Side-chain substitutions in a minibinder against a YkgJ family protein

The target is a YkgJ family cysteine cluster protein from the TACK group of archaea, and the sequence used may represent one domain of it. The site combines loops, a strand and helical segments, with aromatic and aliphatic side chains set among several arginines. The binder has 86 residues. All structures and outcomes described here are computed, so they are forecasts of binding and not measurements.

Target sequence: MAAPPRGHQYVPWRQVSSWACIRCGECCRRFLVTLTPGEAMNLARKYGIPMVARGVKYVMPCKADGSCLFLEEEGGVAVCTIYFERPYVCRMYPFHVSRRDLGGGDDALYVDRDGLKLYVYVDVTCRGVGRGRPVRSLVPVVVSLWRRAVGV

Starting binder sequence: NELKELKKELKKLAIKFQFMSEKERKKEFLKFLKKHGLKADKKSAKEKYFFFMDLIESLLEMSKDGEGEEESLIEIAKDFLKDKNQ

Structure prediction before any mutation:
């Protein structure tokens, strides 16, 4: 379980009404994207990019300017050239899922269909907060991604 | 019925979207809008496209389990399609 980076503000998911990605590209330019070993291997095989280890984790290689290799810009809009093959962390952001209550109690609690109790948070510094779909429609998708990523 | 047919249509489209370029996806999205009698001005079309892309990704994820919150996503899609062009 990775703690959220400093400079972000995570709140329980029930405190956020809606979210959408507005394609601002800030996370693609600023974040260190961590990869599962399977993700790192898959991307290396498919796209010919190096597997880059950082400690016990793999990370997405960056362009010379520090931004993600797969980030492009079209008419002022950020485009991920592998949108439907994005790493789990990219697909889940701005959501963070934890097995432990990191604060907020019931406001963060999500009980999945098999009874698994999880605690879900939203990084409200993401510019997409307040836009798009109800967060309640997004949390099941995020939990599904998280469970696939960790193997539960 | 009506939701089952929309679900089938969206799942078929989602499969295509995964292997298209961004330009091809925009063209397919505009075809989808036209098929359902919808139009959007230039600004609204861009936001609707991003919404649609994100909805397709969510649908693909929920479809992998074969169960779950898939139906709520189809209801959201239905509401999106009933939105007027005005």
């Amino acid at each position: 379980m990775a703690a959220p980076p400093r400079g972000h503000q995570y709140v329980p998911w029930r405190q956020v009404s809606s979210w959408a990605c507005i394609r601002c590209g800030e996370c693609c330019r600023r974040f260190l994207v961590t990869l599962t070993p399977g993700e790192a291997m898959n991307l290396a095989r498919k796209y010919g990019i190096p597997m880059v280890a950082r400690g016990v984790k793999y990370v997405m290689p960056c362009k010379a300017d520090g931004s993600c290799l797969f980030l492009e810009e079209e008419g002022g809009v950020a485009v991920c050239t592998i949108y439907f093959e994005r790493p789990y962390v990219c697909r889940m952001y701005p959501f963070h899922v934890s097995r432990r209550d990191l604060g907020g109690g019931d406001d963060a609690l999500y009980v999945d269909r098999d009874g698994l109790k999880l605690y879900v948070y939203v990084d409200v510094t993401c510019r997409g907060v307040g836009r798009g779909r109800p967060v309640r429609s997004l949390v099941p998708v995020v939990v599904s991604l998280w469970r696939r990523a960790v193997g539960v | 019925n009506e939701l089952k047919e929309l679900k089938k249509e969206l799942k078929k489209l989602a499969i295509k979207f995964q292997f298209m370029s961004e330009k091809e996806r925009k063209k397919e999205f505009l075809k989808f809008l036209k098929k359902h009698g919808l139009k959007a001005d230039k600004k609204s079309a861009k936001e609707k496209y991003f919404f649609f892309m994100d909805l397709i990704e969510s649908l693909l994820e929920m479809s992998k389990d074969g169960e779950g919150e898939e139906e709520s996503l189809i209801e959201i899609a239905k509401d999106f399609l009933k939105d007027k062009n005005q």

The binder initially meets the target mainly through its third helix, which runs from the target's Arg23 and Val77, past Tyr83 and Phe84, to the helix bearing Val141 and Arg148. Each step makes one or more substitutions in the working design, the best obtained so far, and is judged against it.

1. Gln18→Leu, in the binder's first helix, leaves predicted affinity essentially unchanged. Both side chains rest against the target's Phe84, and making this contact more hydrophobic brings no evident benefit. Gln18 is retained.

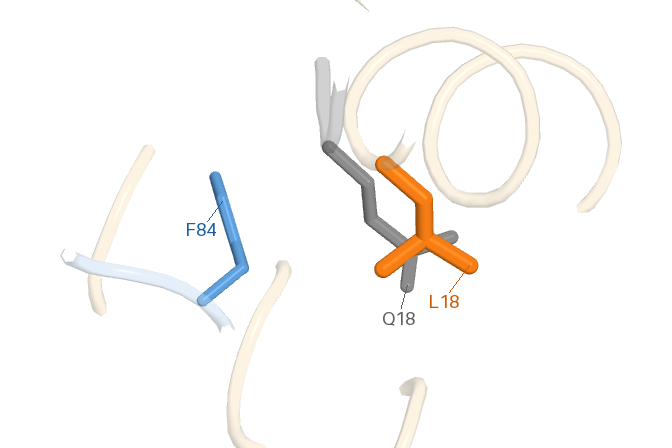
Gln18→Leu beside the target's Phe84, with the old side chain in gray, the new one in orange and target residues in blue. Here and below, any dashes link polar atoms that lie close in one sampled model; the text follows the consensus of the predictions, so the two can differ.

2. Leu55→Tyr in the third helix, with Glu67→Asp in the following loop, gives a better predicted binder. Tyrosine lies against the target's Arg133, as leucine did, and an aromatic ring may suit the flat, charged guanidinium group better. Position 67 has no persistent contact before or after. Elsewhere, the binder's Glu69 gains a salt bridge to Arg113 and its Asp79 a hydrogen bond to Ser137, while its Asp65 loses a salt bridge to Arg148. Neither substitution can be credited alone, and both enter the working design.

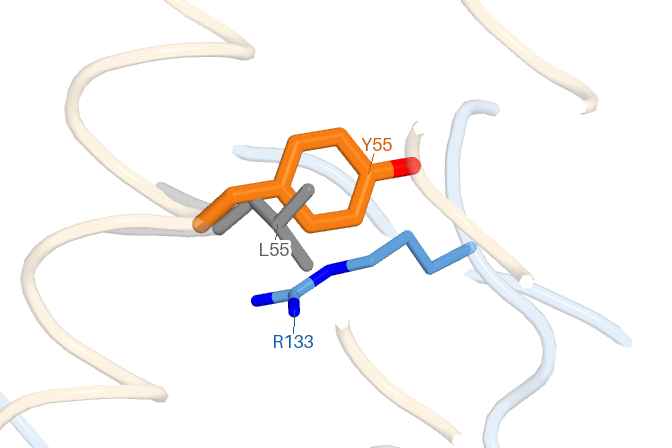
Leu55→Tyr beside the target's Arg133.

3. Phe51→Glu and Glu61→Phe, both in the third helix, are expected to reduce affinity. Glu61 lay along the target's Val141, Ser144 and Leu145, forming hydrogen bonds there and a salt bridge to Arg148. The variant binds in another orientation, with Phe61 against the target's Met92, His96 and Trp146, and position 51 trades Ala20 for a marginal contact with Arg100. The new aromatic contacts apparently fail to compensate, and the pair is discarded.

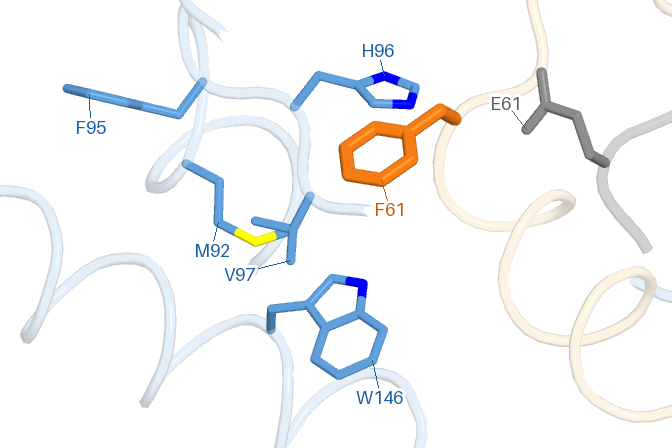
Glu61→Phe among the target's Met92, His96 and Trp146, with the old binder superimposed on the new pose.

4. Glu57→Ser, midway along the third helix, ranks far worse. Serine still touches the target's Tyr83 and Phe84, but gives up the hydrogen bond to Tyr83 and the contact with Arg91, and the salt bridge to Arg86 becomes a hydrogen bond. The binder's Glu61 also loses Ser144. In this background, the reach and charge of glutamate seem important, and Glu57 stays.

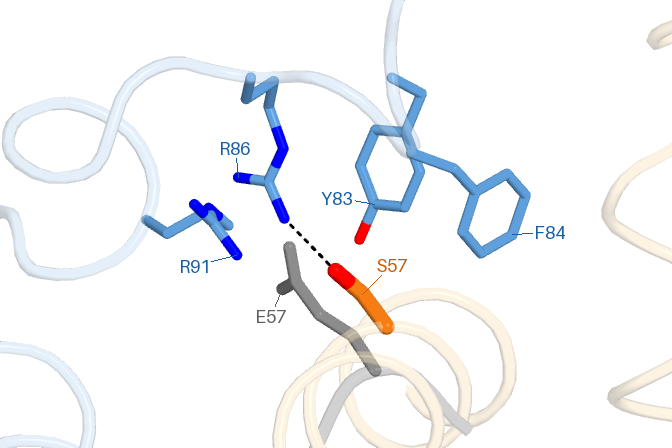
Glu57→Ser with the target's Tyr83, Phe84, Arg86 and Arg91.

5. With Ser58→Asp, at the next position, the design is expected to be a much weaker binder. A hydrogen bond to the target's Arg133 becomes a salt bridge, and packing on Val141 persists. The only contact lost lies between the binder's Phe51 and the target's Ala20, so the contacts do not account for so large a decline. The substitution is not adopted.

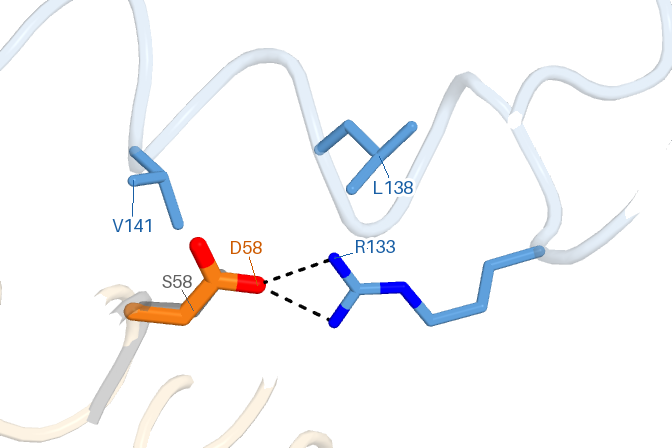
Ser58→Asp with the target's Arg133, Leu138 and Val141.

6. Combining Phe50→Trp and Asp54→Met, a turn apart on the third helix, yields a far poorer predicted binder. Phe50 sat against the target's Arg23 and Val77, while Asp54 paired with Arg23 and hydrogen-bonded to Tyr83. The variant cannot be placed reliably on the target. A larger ring and the loss of a carboxylate are both plausible causes, and neither change is kept.

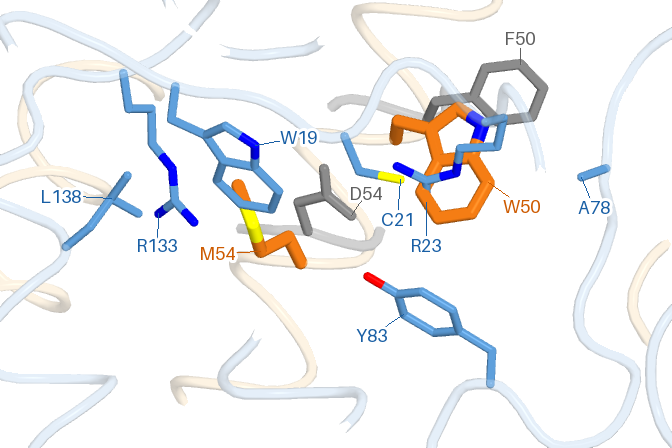
Phe50→Trp and Asp54→Met near the target's Arg23 and Tyr83, with the variant superimposed on the earlier pose.

7. Arg25→Phe, in the second helix, is expected to reduce affinity sharply. Arginine packed against the target's Phe84, and although a second phenyl ring might seem a natural partner, no dependable binding arrangement emerges. Arginine's flexibility or charge may be needed here, so it remains.

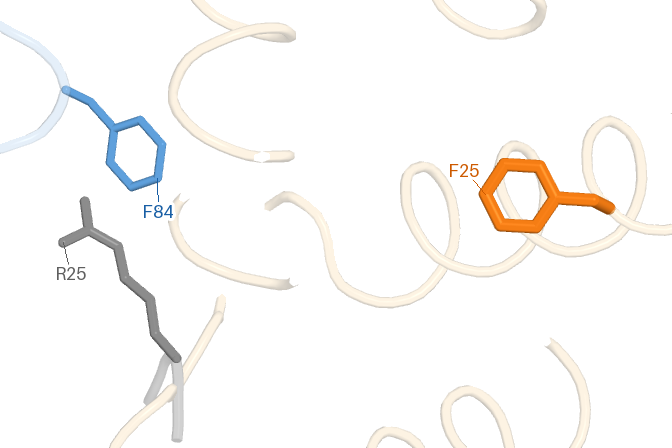
Arg25→Phe beside the target's Phe84, with the variant superimposed on the earlier pose.

8. Asp54→Gly ranks much worse. Removing the side chain abolishes the salt bridge to the target's Arg23 and the hydrogen bond to Tyr83, and the binder settles differently, with Gly54 only grazing Arg99. This single substitution suggests that the carboxylate helps fix the binder's orientation, although glycine may also destabilize the helix. Asp54 is retained.

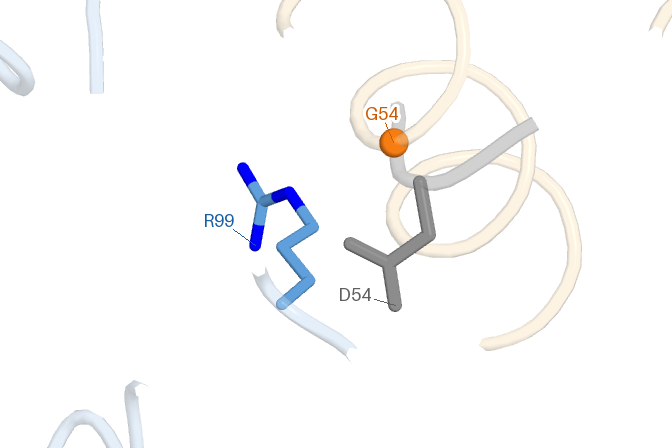
Asp54→Gly near the target's Arg99, with the old binder superimposed on the new pose.

9. Lys26→Arg in the second helix, together with Leu60→Gln, Glu61→Gln and Lys64→His in the third, produces a much poorer predicted binder. Leu60 had covered the target's Phe84, Glu61 had paired with Arg148, and Lys64 had lain near the like charges of Arg91 and Arg148. In the altered pose, Gln60 meets the target's Val150, Gln61 meets Thr34 and His96, and His64 meets Arg6, Gly7 and Phe31. Position 26 loses its faint contact with Glu74. Any relief of repulsion at position 64 seems outweighed, and all four changes are dropped.

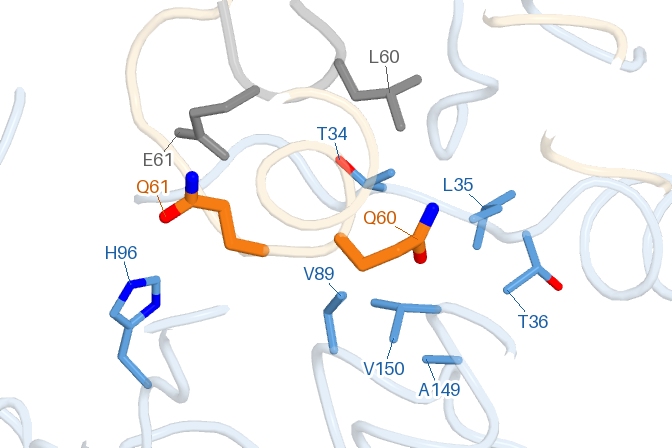
Glu61→Gln and Leu60→Gln near the target's Thr34, His96 and Val150, with the old binder superimposed on the new pose.

10. The set Tyr55→Arg, Glu57→Gln, Leu60→Phe and Glu69→Gly is expected to make a far weaker binder. No credible complex is obtained. The changes introduce a positive charge where tyrosine met the target's Arg133, remove the acids paired with Arg86 and Arg113, and enlarge the side chain against Phe84. Their effects cannot be separated, and the working design stands.

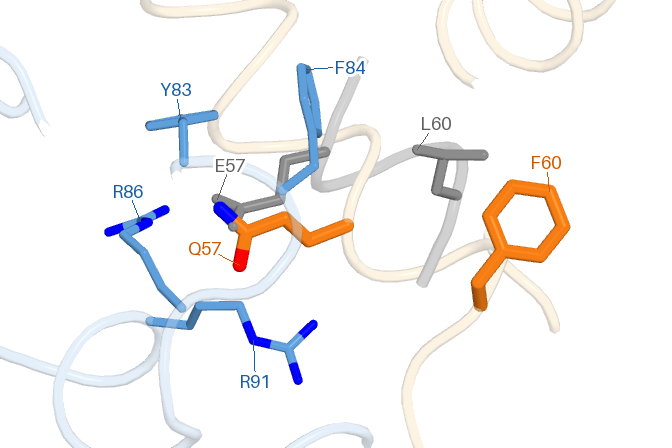
Glu57→Gln and Leu60→Phe with the target's Tyr83, Phe84, Arg86 and Arg91, the variant superimposed on the earlier pose.

11. Met53→Pro with Glu61→Tyr ranks far worse. Met53 lay across the target's Tyr83 and Phe84, and proline, which lacks a backbone amide hydrogen, probably distorts the third helix. Tyrosine, meanwhile, cannot reproduce the salt bridge from Glu61 to the target's Arg148. The binder's position becomes uncertain, and the pair is set aside.

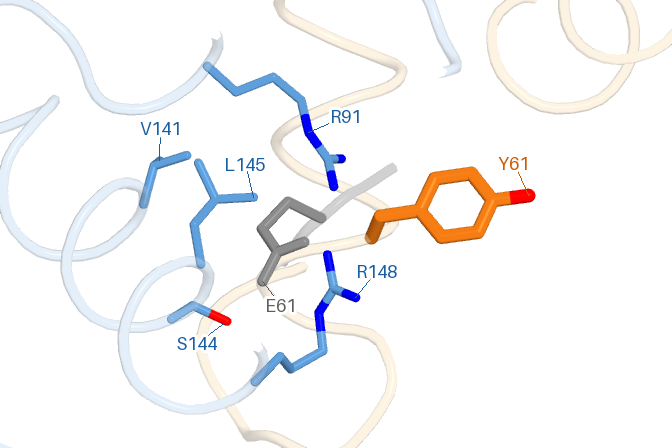
Glu61→Tyr near the target's Val141, Ser144, Leu145 and Arg148, with the variant superimposed on the earlier pose.

12. Glu69→Lys, in the loop after the third helix, is expected to enhance affinity. A salt bridge to the target's Arg113 gives way to simple packing, which hardly explains the gain. The benefit may be indirect, since the binder's Asp65 recovers its salt bridge to Arg148, its Gln18 regains Phe84 and its Phe51 moves from Ala20 to Arg133. In exchange, the binder's Tyr55 loses Arg133 and its Glu61 loses Val141. Lys69 joins the working design.

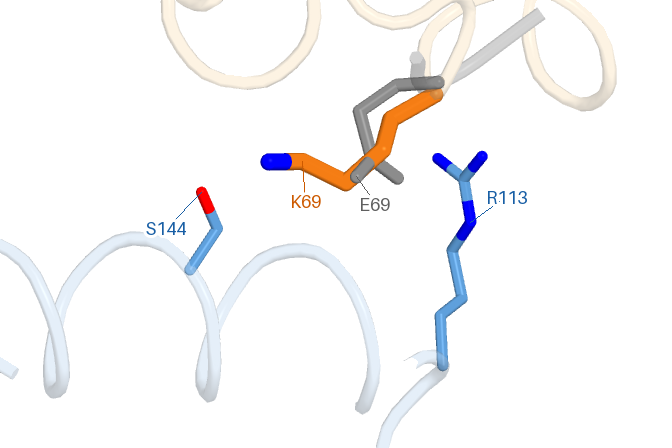
Glu69→Lys with the target's Arg113 and Ser144.

13. Gln18→Tyr, Ser58→Trp, Glu61→Met and Met62→Val together give a far poorer predicted binder. The original residues engaged the target's Phe84, Arg133, Arg148 and Pro140, respectively, whereas the variant has no well-defined placement. Tryptophan may crowd the space beside Val141, and methionine lacks the charge to pair with Arg148, but no single cause is established. None is carried forward.

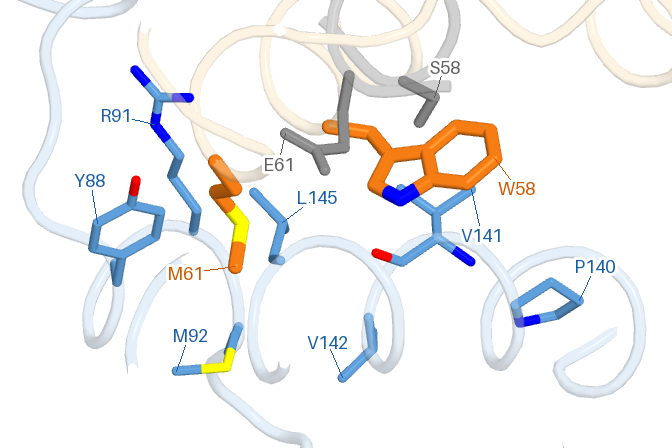
Glu61→Met and Ser58→Trp near the target's Arg91, Pro140, Val141 and Leu145, with the variant superimposed on the earlier pose.

14. Pairing Phe51→Glu with Glu57→Ser is expected to reduce affinity greatly. Position 51 moves from the target's Arg133 to Ala20, and Ser57 offers hydrogen bonds to Arg86 and Arg91 where glutamate formed salt bridges. The binder shifts, drawing its Phe17 and Gln18 away from Phe84 and its Ser58 away from Val141. This looser packing may contribute to the decline, and the working design is unchanged.

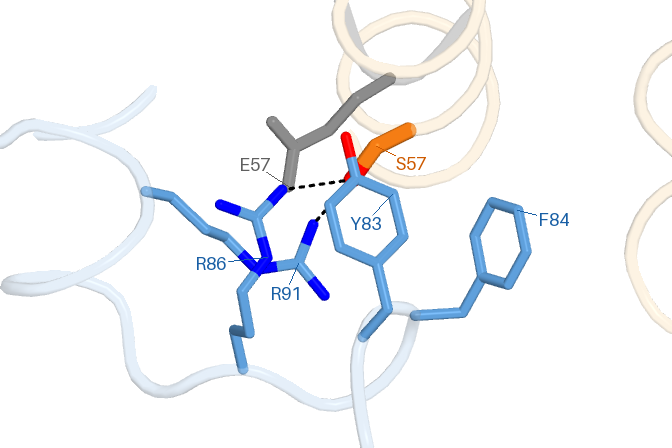
Glu57→Ser with the target's Tyr83, Phe84, Arg86 and Arg91.

15. With Phe51→Glu, Glu57→Ser and Ser58→Asp, plus Ile76→Asp in the fourth helix, the design is expected to be a stronger binder. Glu51 leaves the target's Arg133 and just brushes Gly132, while Asp58 forms a salt bridge to Arg133 and Tyr55 returns to it. Ser57 keeps Tyr83 and Phe84 and hydrogen-bonds to Arg86, and the binder's Asp54 adds a backbone hydrogen bond to Tyr83. Asp76 turns a slight contact with Ser137 into a hydrogen bond. Ser57 and Asp58 each fared badly alone, so their value depends on context. Perhaps one acid is better accommodated at these adjacent positions than two or none, but Asp76 could also be responsible. All four enter the working design.

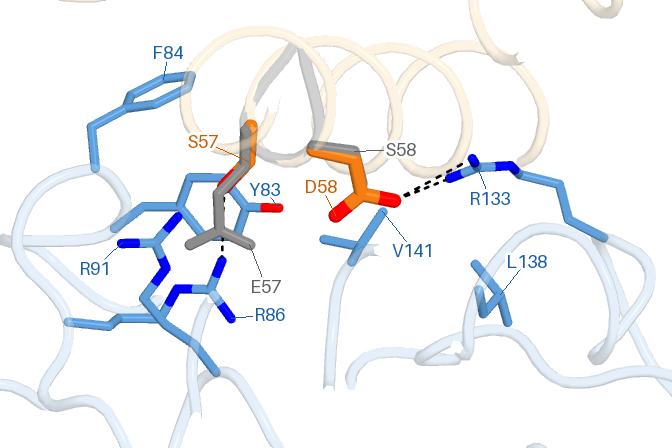
Glu57→Ser and Ser58→Asp with the target's Tyr83, Phe84, Arg86, Arg133 and Val141.

16. Tyr55→Trp and Glu61→Thr rank much worse. The larger ring makes only glancing contact with the target's Arg133. Threonine keeps Val141 and Leu145 and hydrogen-bonds to Arg91, but loses Ser144 and reaches Arg148 through a backbone hydrogen bond instead of a salt bridge. Either loss could matter, and both substitutions are rejected.

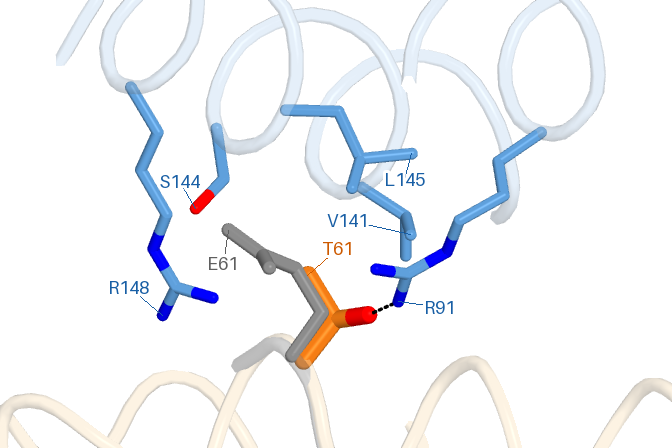
Glu61→Thr with the target's Arg91, Val141, Ser144, Leu145 and Arg148.

17. Asp54→Tyr, with Asp65→Ala in the loop, results in a far poorer predicted binder. The two acids formed salt bridges to the target's Arg23 and Arg148, at opposite ends of the third helix, and without them no convincing pose is found. This agrees with the earlier results at position 54 but leaves the role of Asp65 unresolved. Both aspartates stay.

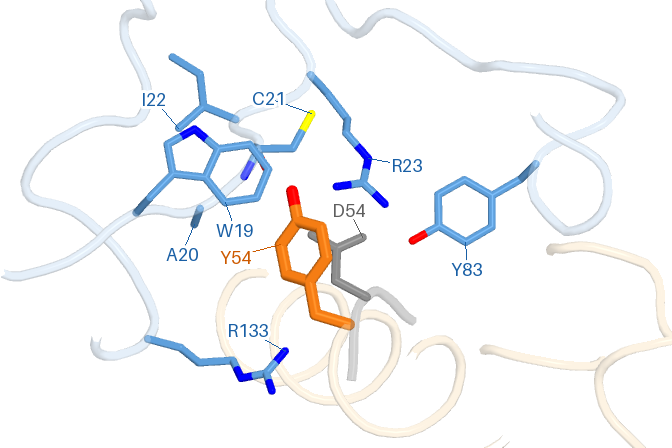
Asp54→Tyr near the target's Arg23, Tyr83 and Arg133, with the variant superimposed on the earlier pose.

18. Glu61→Asp is expected to reduce affinity substantially. The shorter acid pairs with the target's Arg91 instead of Arg148, keeping Leu145 but losing Val141 and Ser144. The binder's Asp65 takes up a hydrogen bond to Ser144, and its Lys69 leaves Arg113. Since charge is conserved, length appears to matter here, and glutamate is kept.

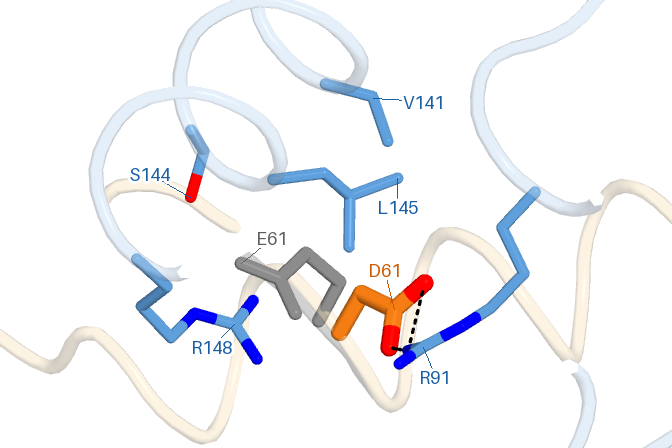
Glu61→Asp with the target's Arg91, Val141, Ser144, Leu145 and Arg148.

19. Phe50→Ser with Asp58→Gly ranks far worse. The pair removes the ring lying on the target's Arg23 and Val77 as well as the side chain engaging Arg133 and Val141, and glycine may loosen the helix. The variant lacks a reliable pose and is not adopted.

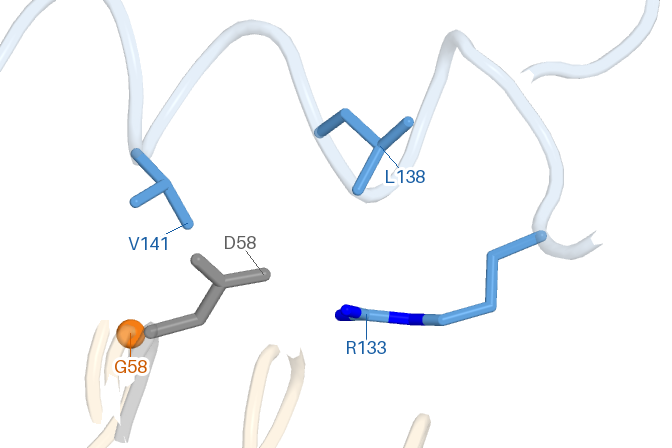
Asp58→Gly near the target's Arg133, Leu138 and Val141, with the variant superimposed on the earlier pose.

The best design is that of step 15, which carries Phe51→Glu, Leu55→Tyr, Glu57→Ser, Ser58→Asp, Glu67→Asp, Glu69→Lys and Ile76→Asp. It ranks far better than the starting binder, and its interface is predicted with confidence.

Final binder sequence: NELKELKKELKKLAIKFQFMSEKERKKEFLKFLKKHGLKADKKSAKEKYFEFMDYISDLLEMSKDGDGKEESLIEDAKDFLKDKNQ

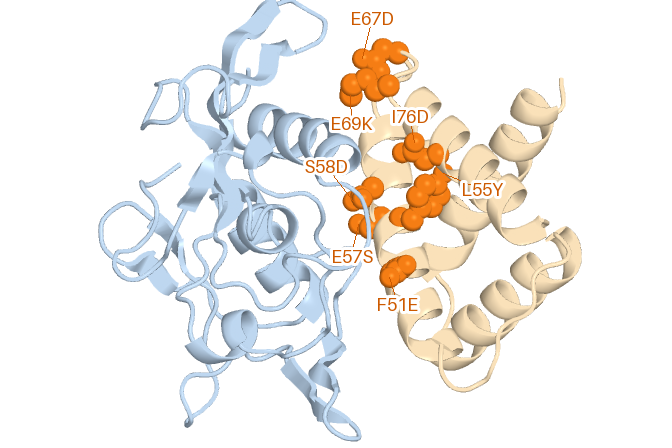
The final complex, with the target in pale blue, the binder in pale orange and side chains that differ from the start as orange spheres.

The predictions favor a binder whose third helix covers the target's Tyr83 and Phe84 and offers acids to the surrounding arginines. The binder's Met53, Ile56 and Leu60 supply hydrophobic packing on Phe84, flanked by Gln18 and Arg25, while Phe50 covers Arg23 and Val77 and Met62 covers Pro140 and Val141. The clearest preferences are for aspartate at position 54, facing Arg23 and Tyr83, and glutamate at position 61, long enough to pass Ser144 and pair with Arg148. Every variant altering either ranks worse.

Around the target's Arg133, the predictions favor Tyr55 and Asp58, although Asp58 is supported only in combination with Glu51, Ser57 and Asp76, the last reaching Ser137. In the binder's loop, Asp65 and Asp67 pair with Arg148 and Arg113, yet lysine is preferred to glutamate at position 69, so charge matching alone is an unreliable guide. The predictions argue against phenylalanine at position 25, glycine or proline in the third helix, and trading its acids for bulky hydrophobic side chains, although much of this evidence comes from combined substitutions.